Target, a STAS domain-containing protein from Rhodococcus (possibly just one domain of it): MTVSDFTDVRSTAPARRHSIGIESYSPDLTVVRAVGELDMSARADLVNALDGALRGNAVVLLDLSAVDFMYSGAASVIVDAVERSDGRVEVFAPTRPARRVLDAVGASFIGEDPSAR

Starting binder, a nanobody (VHH): QVQLVESGGGLVQPGGSLRLSCAASGIIYYPLIMGWYRQAPGKQRELVARSSRRGRTYYADSVKGRFTISRDNDKSTVYLQMNSLKPEDTAVYYCNILGFPLTRGEPFDSWGQGTQVTVSS

Predicted complex (target, then binder):
Amino acid sequence: MTVSDFTDVRSTAPARRHSIGIESYSPDLTVVRAVGELDMSARADLVNALDGALRGNAVVLLDLSAVDFMYSGAASVIVDAVERSDGRVEVFAPTRPARRVLDAVGASFIGEDPSAR
Amino acid sequence: QVQLVESGGGLVQPGGSLRLSCAASGIIYYPLIMGWYRQAPGKQRELVARSSRRGRTYYADSVKGRFTISRDNDKSTVYLQMNSLKPEDTAVYYCNILGFPLTRGEPFDSWGQGTQVTVSS
């Protein structure tokens, strides 16, 4: 695999405005990090990342702190994952773009914790 | 900084019971997973039990049915009820919290200094 092959692909297609990665922080915790704009093009990537992270028994932290935009369909994917996992998915949404959409669909998330003492 | 204080260890006869507790305090954090590990002399530290924020639990096979983990999210406290204790349960028991800062950051784990549990005749 060479840089020229990779460059040719990128020179002909629009750049993705999002990225979604999975990090196994420990056997007990997997972190899914989303970055950028979660529009309709991100739906499949988000589903695949959450499904992949949920294959094991780890708690899954979905980190939305670097998300600049989220369409309602992405929020629906997140709500479905939280519900199907019986609480294994924790959603971290400290920024307004993600929170606004998650609030609109009635989703639960963390972002500010007044219980820290 | 997160500070963990374990209590409840001690010397007990086989078949006896002990209840460990671990209170967490410190700066703003979100405790995703709280758990108990143990280490006997000359052995590697091993997972005993863990609990997620929403109450999902996991137990080592060697303790399943005898030990019960519970947590109080409001007090950031985790407990380990140990029943039917055996000599092989003798170890230093460590509290562990795997948390996430409320600000953008990386997960962190924090460990207590440990509490000795000794099971002998």

Numbering runs sequentially along each chain, not by an antibody scheme. The starting nanobody lay across target strands bearing the hydrophobic L29, V59, L61 and F92, with charged residues such as D28, D86, R88 and E90 around them. All structures and binding outcomes here were computed, not measured. Each round mutated the best design so far, called the parent.

## Round 1: I33F/D109E

Binder I33, in CDR1, packed against target D28, L29 and V59, while D109 in CDR3 only grazed target Y25. Predicted affinity increased with the pair, and both were kept.

F33 rested on target V59, R88 and E90. E109 hydrogen-bonded to target S26, despite lying near the like charge of D28. A broader hydrophobic face and a longer reach could each have helped.

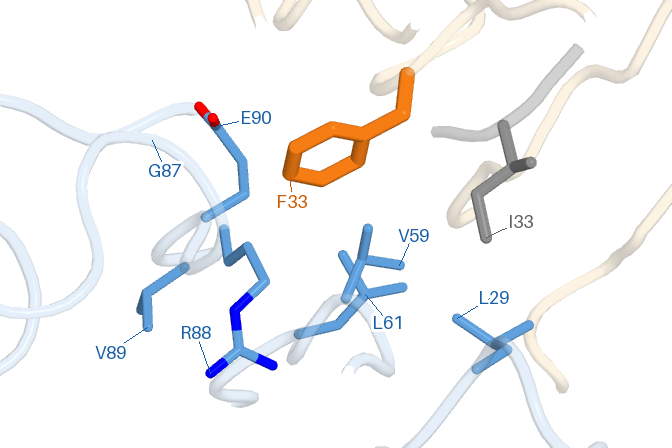
I33F near target V59, R88 and E90, with the old side chain gray, the new one orange and target residues blue. Only one of the repeated predictions is pictured each time, with dashes for its possible hydrogen bonds; the description keeps to bonds found in a majority of the models.

## Round 2: P101E/G105E

In CDR3, P101 brushed target F92, and the backbone of G105 hydrogen-bonded to target R33. Computed binding went down.

Neither glutamate found a steady partner, and binder E106 lost its hydrogen bond to target Y25. The proline and glycine may have been maintaining the loop's shape.

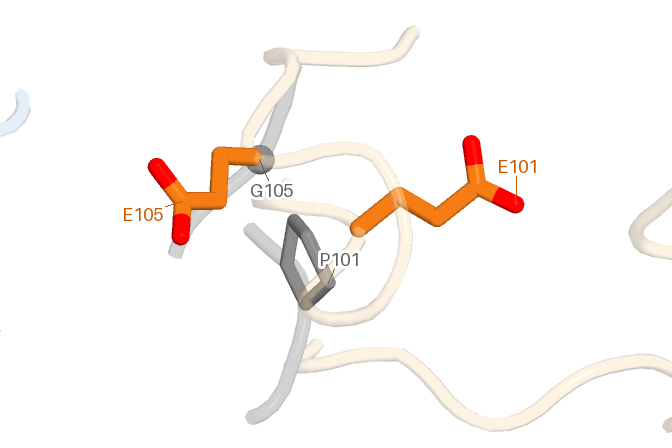
G105E and P101E, with no target residue close enough to be drawn.

## Round 3: L102Y/P107F

Binder L102 lay against target P114, and P107 against target Y25, L29 and V31. With aromatics at both positions, the variant was a poorer predicted binder.

No reliable pose emerged, so contacts cannot explain the result. Phenylalanine may have been too bulky for the proline's place.

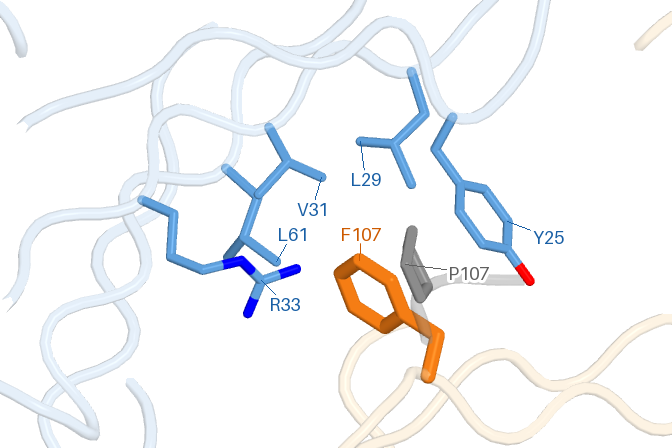
P107F beside target Y25, L29 and V31.

## Round 4: R54Y/G105W

R54 in CDR2 formed a salt bridge with target E90, packed on S108 and hydrogen-bonded to the F109 backbone. Binder G105 had its backbone bond to target R33. Predicted affinity decreased sharply.

The complex could not be modelled with confidence. Losing the charge pair and forcing tryptophan into a glycine position are both plausible causes.

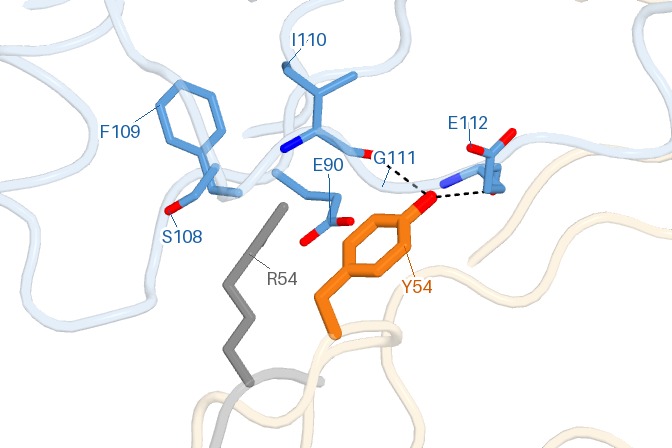
R54Y near target E90, S108 and F109.

## Round 5: F33L/R54F

Binder F33 covered target V59, R88 and E90, and R54 supplied the salt bridge to E90. Predicted affinity was lower than the parent's.

The pose shifted. L33 no longer reached target R88, and F54 lay on target F109, G111 and E112. Binder Y37 lost its hydrogen bond to target D28, and binder R56 its salt bridge to target D86. The new aromatic packing apparently did not repay these losses.

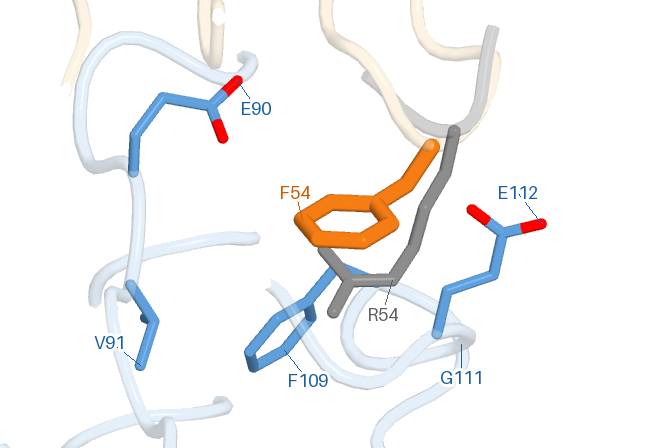
R54F near target E90, F109, G111 and E112, with the old binder laid onto the new pose.

## Round 6: L98I/P107K

These CDR3 mutations replaced L98, which touched target D28 and V59, and P107, on target Y25, L29 and V31. Computed binding went down steeply.

There was no dependable pose to inspect. A charged lysine would be expected to suit that hydrophobic patch badly, though this round did not separate the mutations.

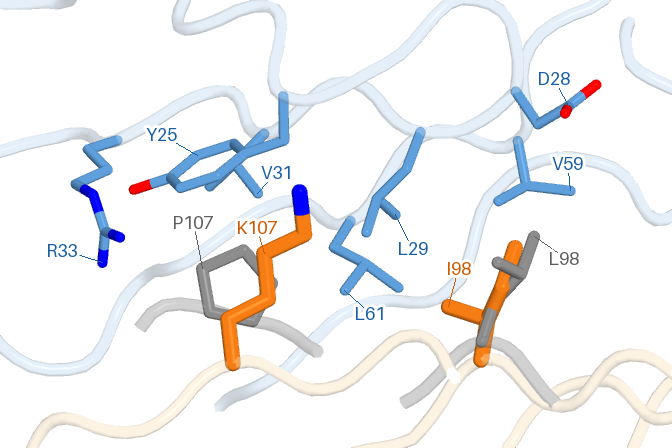
P107K and L98I near target Y25, L29, V31 and V59, with the variant laid onto the parent's pose.

## Round 7: L32N/R104T

L32 in CDR1 packed on target L61, E90 and I110, whereas R104 in CDR3 had no lasting contact. Predicted affinity was about the same, and the parent stayed.

N32 kept target L61 and E90 but lost I110, and T104 was as unengaged as the arginine. New packing elsewhere, including binder L102 on target F92, may have compensated.

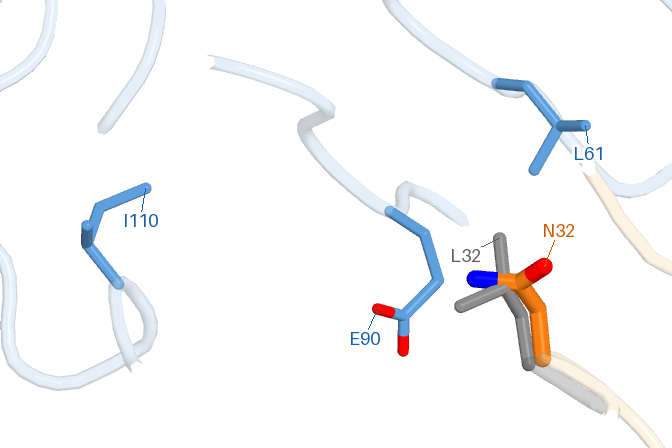
L32N beside target L61, E90 and I110.

## Round 8: G99P/F100Y

Binder G99 lightly touched target L61, and F100 sat on target L61, D63 and F92. The result was a much poorer predicted binder.

Its placement was too uncertain to read contacts from. Proline may have forced an unsuitable CDR3 backbone, or the tyrosine hydroxyl may have been awkward to bury.

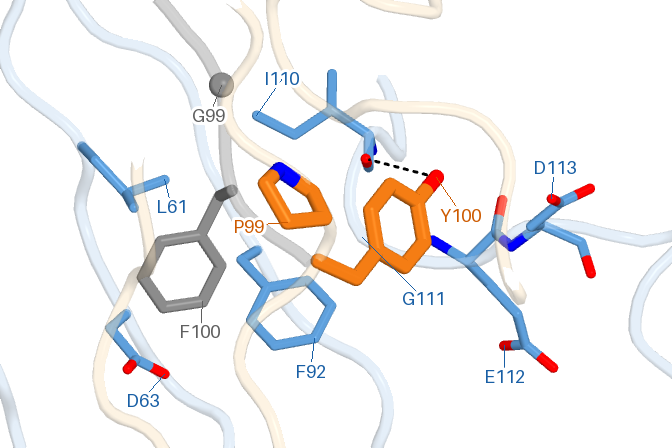
F100Y and G99P near target L61, D63 and F92.

## Round 9: S52N

S52 in CDR2 made only glancing contact with target G87. Asparagine left computed binding essentially unchanged and was not carried forward from this round.

N52 hydrogen-bonded to the target G87 backbone, but binder E106 lost its bond to target Y25, perhaps cancelling the gain.

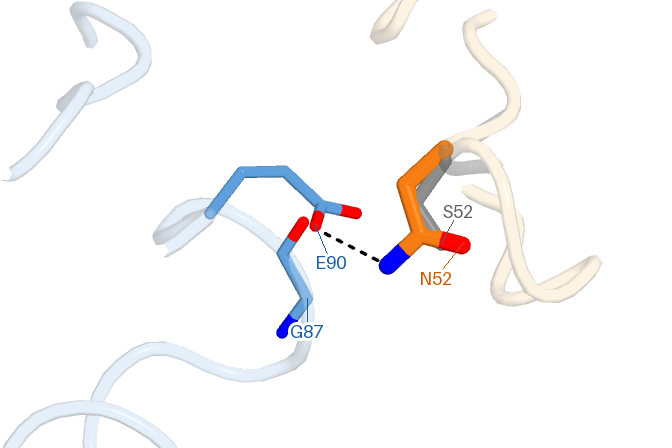
S52N beside target G87 and E90.

## Round 10: F33D

This single mutation removed the binder's aromatic ring from target V59, R88 and E90. Predicted affinity decreased.

D33 retained only target V59, and binder L32, Y37 and R50 each lost some packing. A short acid probably covers this surface poorly and may be repelled by target E90. Here the change could be pinned on position 33 alone.

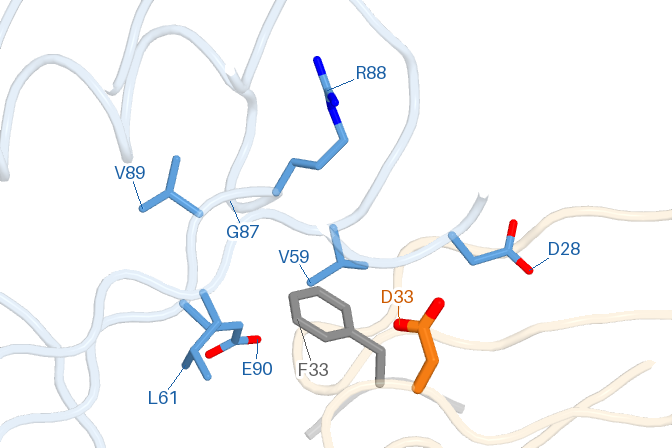
F33D near target V59, R88 and E90.

## Round 11: F33Y/R104T

Binder F33, on target V59, R88 and E90, gained a hydroxyl, and the unengaged R104 again became threonine. Predicted affinity was far lower.

The variant had no trustworthy pose. Since R104T had been part of a neutral pair in round 7, suspicion falls on the tyrosine, whose hydroxyl may have found neither room nor a partner.

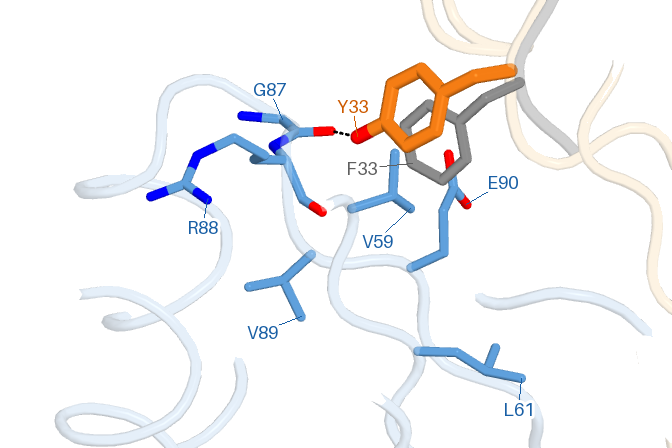
F33Y near target V59, L61, R88 and E90.

## Round 12: L32Y/L102R

Binder L32 contacted target L61, E90 and I110, and L102 contacted target P114. Computed binding went up, making this the new parent.

Y32 kept target L61 and E90 and traded I110 for F92, while R102 hydrogen-bonded to the target S115 backbone. Binder F33 now reached target L61, and binder R53 bonded to the target I110 backbone. Fuller coverage of the hydrophobic strands and polar bonds at their edge likely helped, but neither mutation was tested alone.

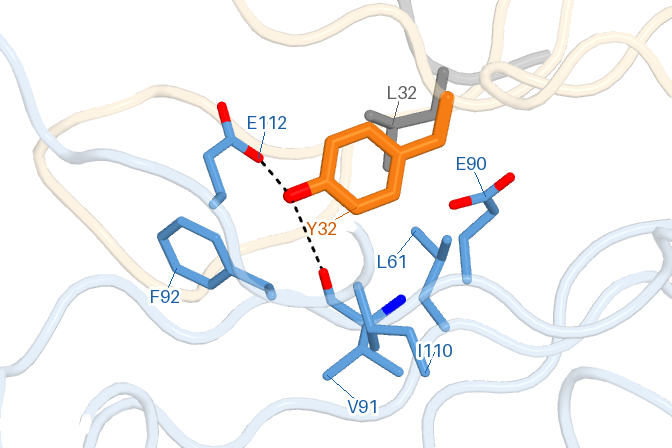
L32Y beside target L61, E90, F92 and I110.

## Round 13: R56S/G99K

R56 in CDR2 formed a salt bridge with target D86 and packed on G87. Binder G99 skimmed target L61. This variant was a poorer predicted binder than its parent.

S56 hardly reached either partner, K99 made no steady contact, and binder E109 lost its bond to target S26. A useful charge pair seems to have been given up for nothing, though replacing the glycine may also have hurt.

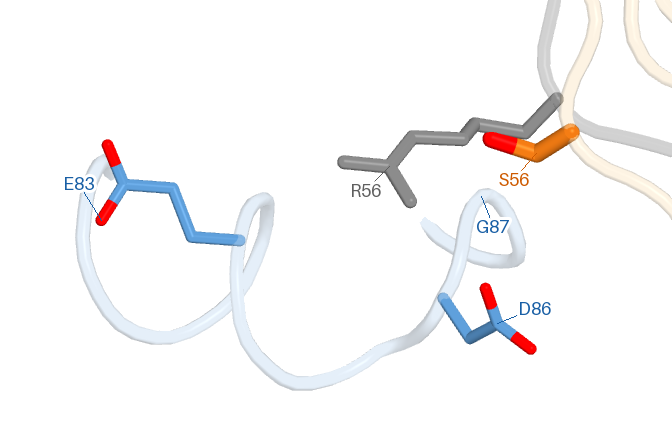
R56S near target D86 and G87.

## Round 14: S52N/F100M

Binder S52 was just within reach of target G87 and E90, and F100 packed on target L61, D63 and F92. Predicted affinity was higher, so both mutations were adopted.

N52 hydrogen-bonded to the target G87 backbone and now also to E90. M100 kept the phenylalanine's partners, perhaps fitting them more flexibly. S52N alone had been neutral on an earlier parent, so the gain could reflect the methionine, the changed surroundings or both.

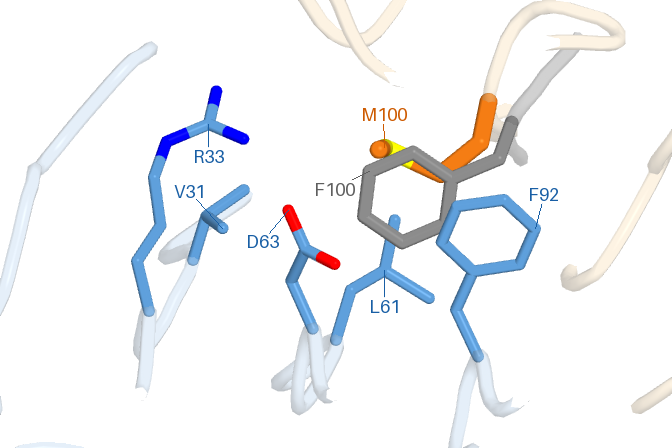
F100M beside target L61, D63 and F92.

## Round 15: L98I

In this parent, binder L98 had only marginal contact with target D28, L29 and V59. Isoleucine made a better predicted binder and was retained.

I98 packed on target L29, and binder F33 gained contact with target V89. Moving the side chain's branch nearer the backbone apparently improved the fit. This also points to P107K as the likelier problem in round 6, although the parent differed.

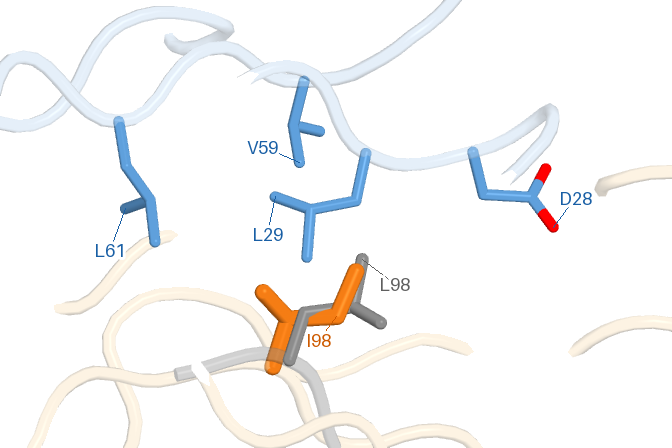
L98I near target D28, L29, V59 and L61.

## Round 16: E106K/P107L

Binder E106 packed against and hydrogen-bonded to target Y25, and P107 sat on target Y25, L29 and V31. Predicted affinity decreased by a wide margin.

K106 had no stable contact, and L107 kept target Y25 and L29 but missed V31. Binder Y37 also lost its bond to target D28. Reversing the charge and removing the proline's constraint may together have loosened this end of CDR3.

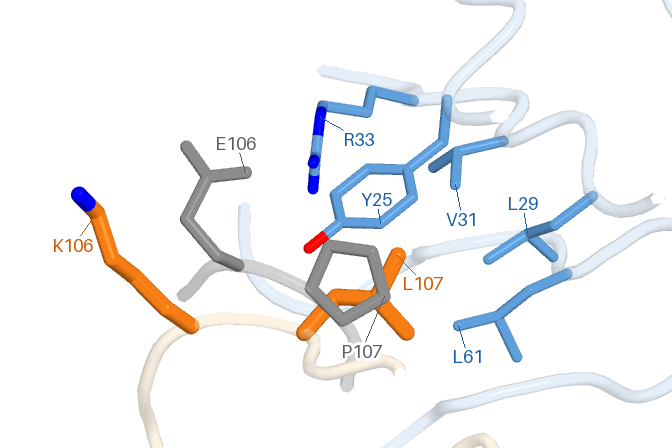
P107L and E106K near target Y25, L29, V31 and R33.

## Round 17: N52Q/I98W

Binder N52 bonded to target G87 and E90, and I98 rested on target L29. Enlarging both sent computed binding down a long way.

Q52 preserved those hydrogen bonds, and W98 touched target L29 and L61. However, the pose shifted, and binder Y32 came off target L61, E90 and F92. The bulky tryptophan probably displaced better packing, though the longer glutamine could have contributed.

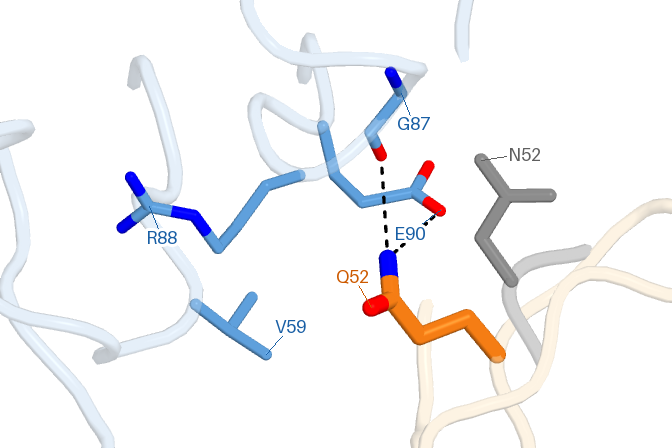
N52Q beside target G87, R88 and E90.

## The resulting design

The best design came from round 15: QVQLVESGGGLVQPGGSLRLSCAASGIIYYPYFMGWYRQAPGKQRELVARSNRRGRTYYADSVKGRFTISRDNDKSTVYLQMNSLKPEDTAVYYCNIIGMPRTRGEPFESWGQGTQVTVSS

It carried L32Y/I33F/S52N/L98I/F100M/L102R/D109E, had a confidently modelled interface and was a far better predicted binder than the start.

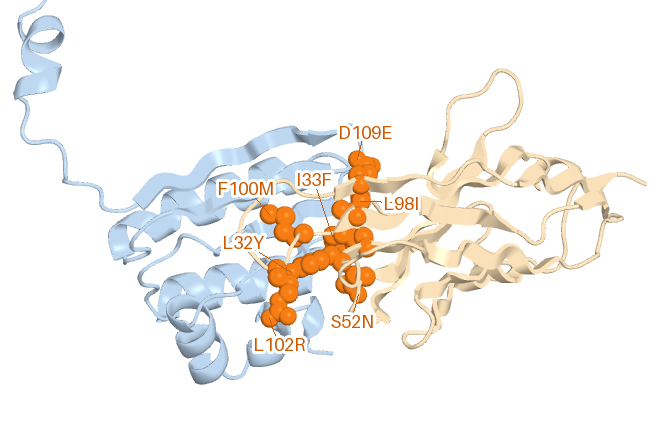
The final complex, with the target pale blue, the binder pale orange and side chains that differ from the start as orange spheres.

The predictions favor close-fitting hydrophobic coverage of target L29, V59, L61 and F92. The binder supplied it with tyrosine at 32, phenylalanine at 33, isoleucine at 98 and methionine at 100, while proline at 107 covered target Y25, L29 and V31. The single-mutation evidence supports phenylalanine over aspartate at 33 and isoleucine over leucine at 98.

Around that core, they favor polar partners. Target E90 took salt bridges from binder R53 and R54 and a hydrogen bond from N52, and binder R102 paired with target D113. Binder Y37, E106 and E109 hydrogen-bonded to target D28, Y25 and S26, respectively.

The predictions argue against an acid or tyrosine at binder position 33, tryptophan at 98, removing the arginines at 54 and 56, and replacing G99, P101, G105, E106 or P107. Most of those warnings come from paired mutations, so the blame on any single residue remains an inference.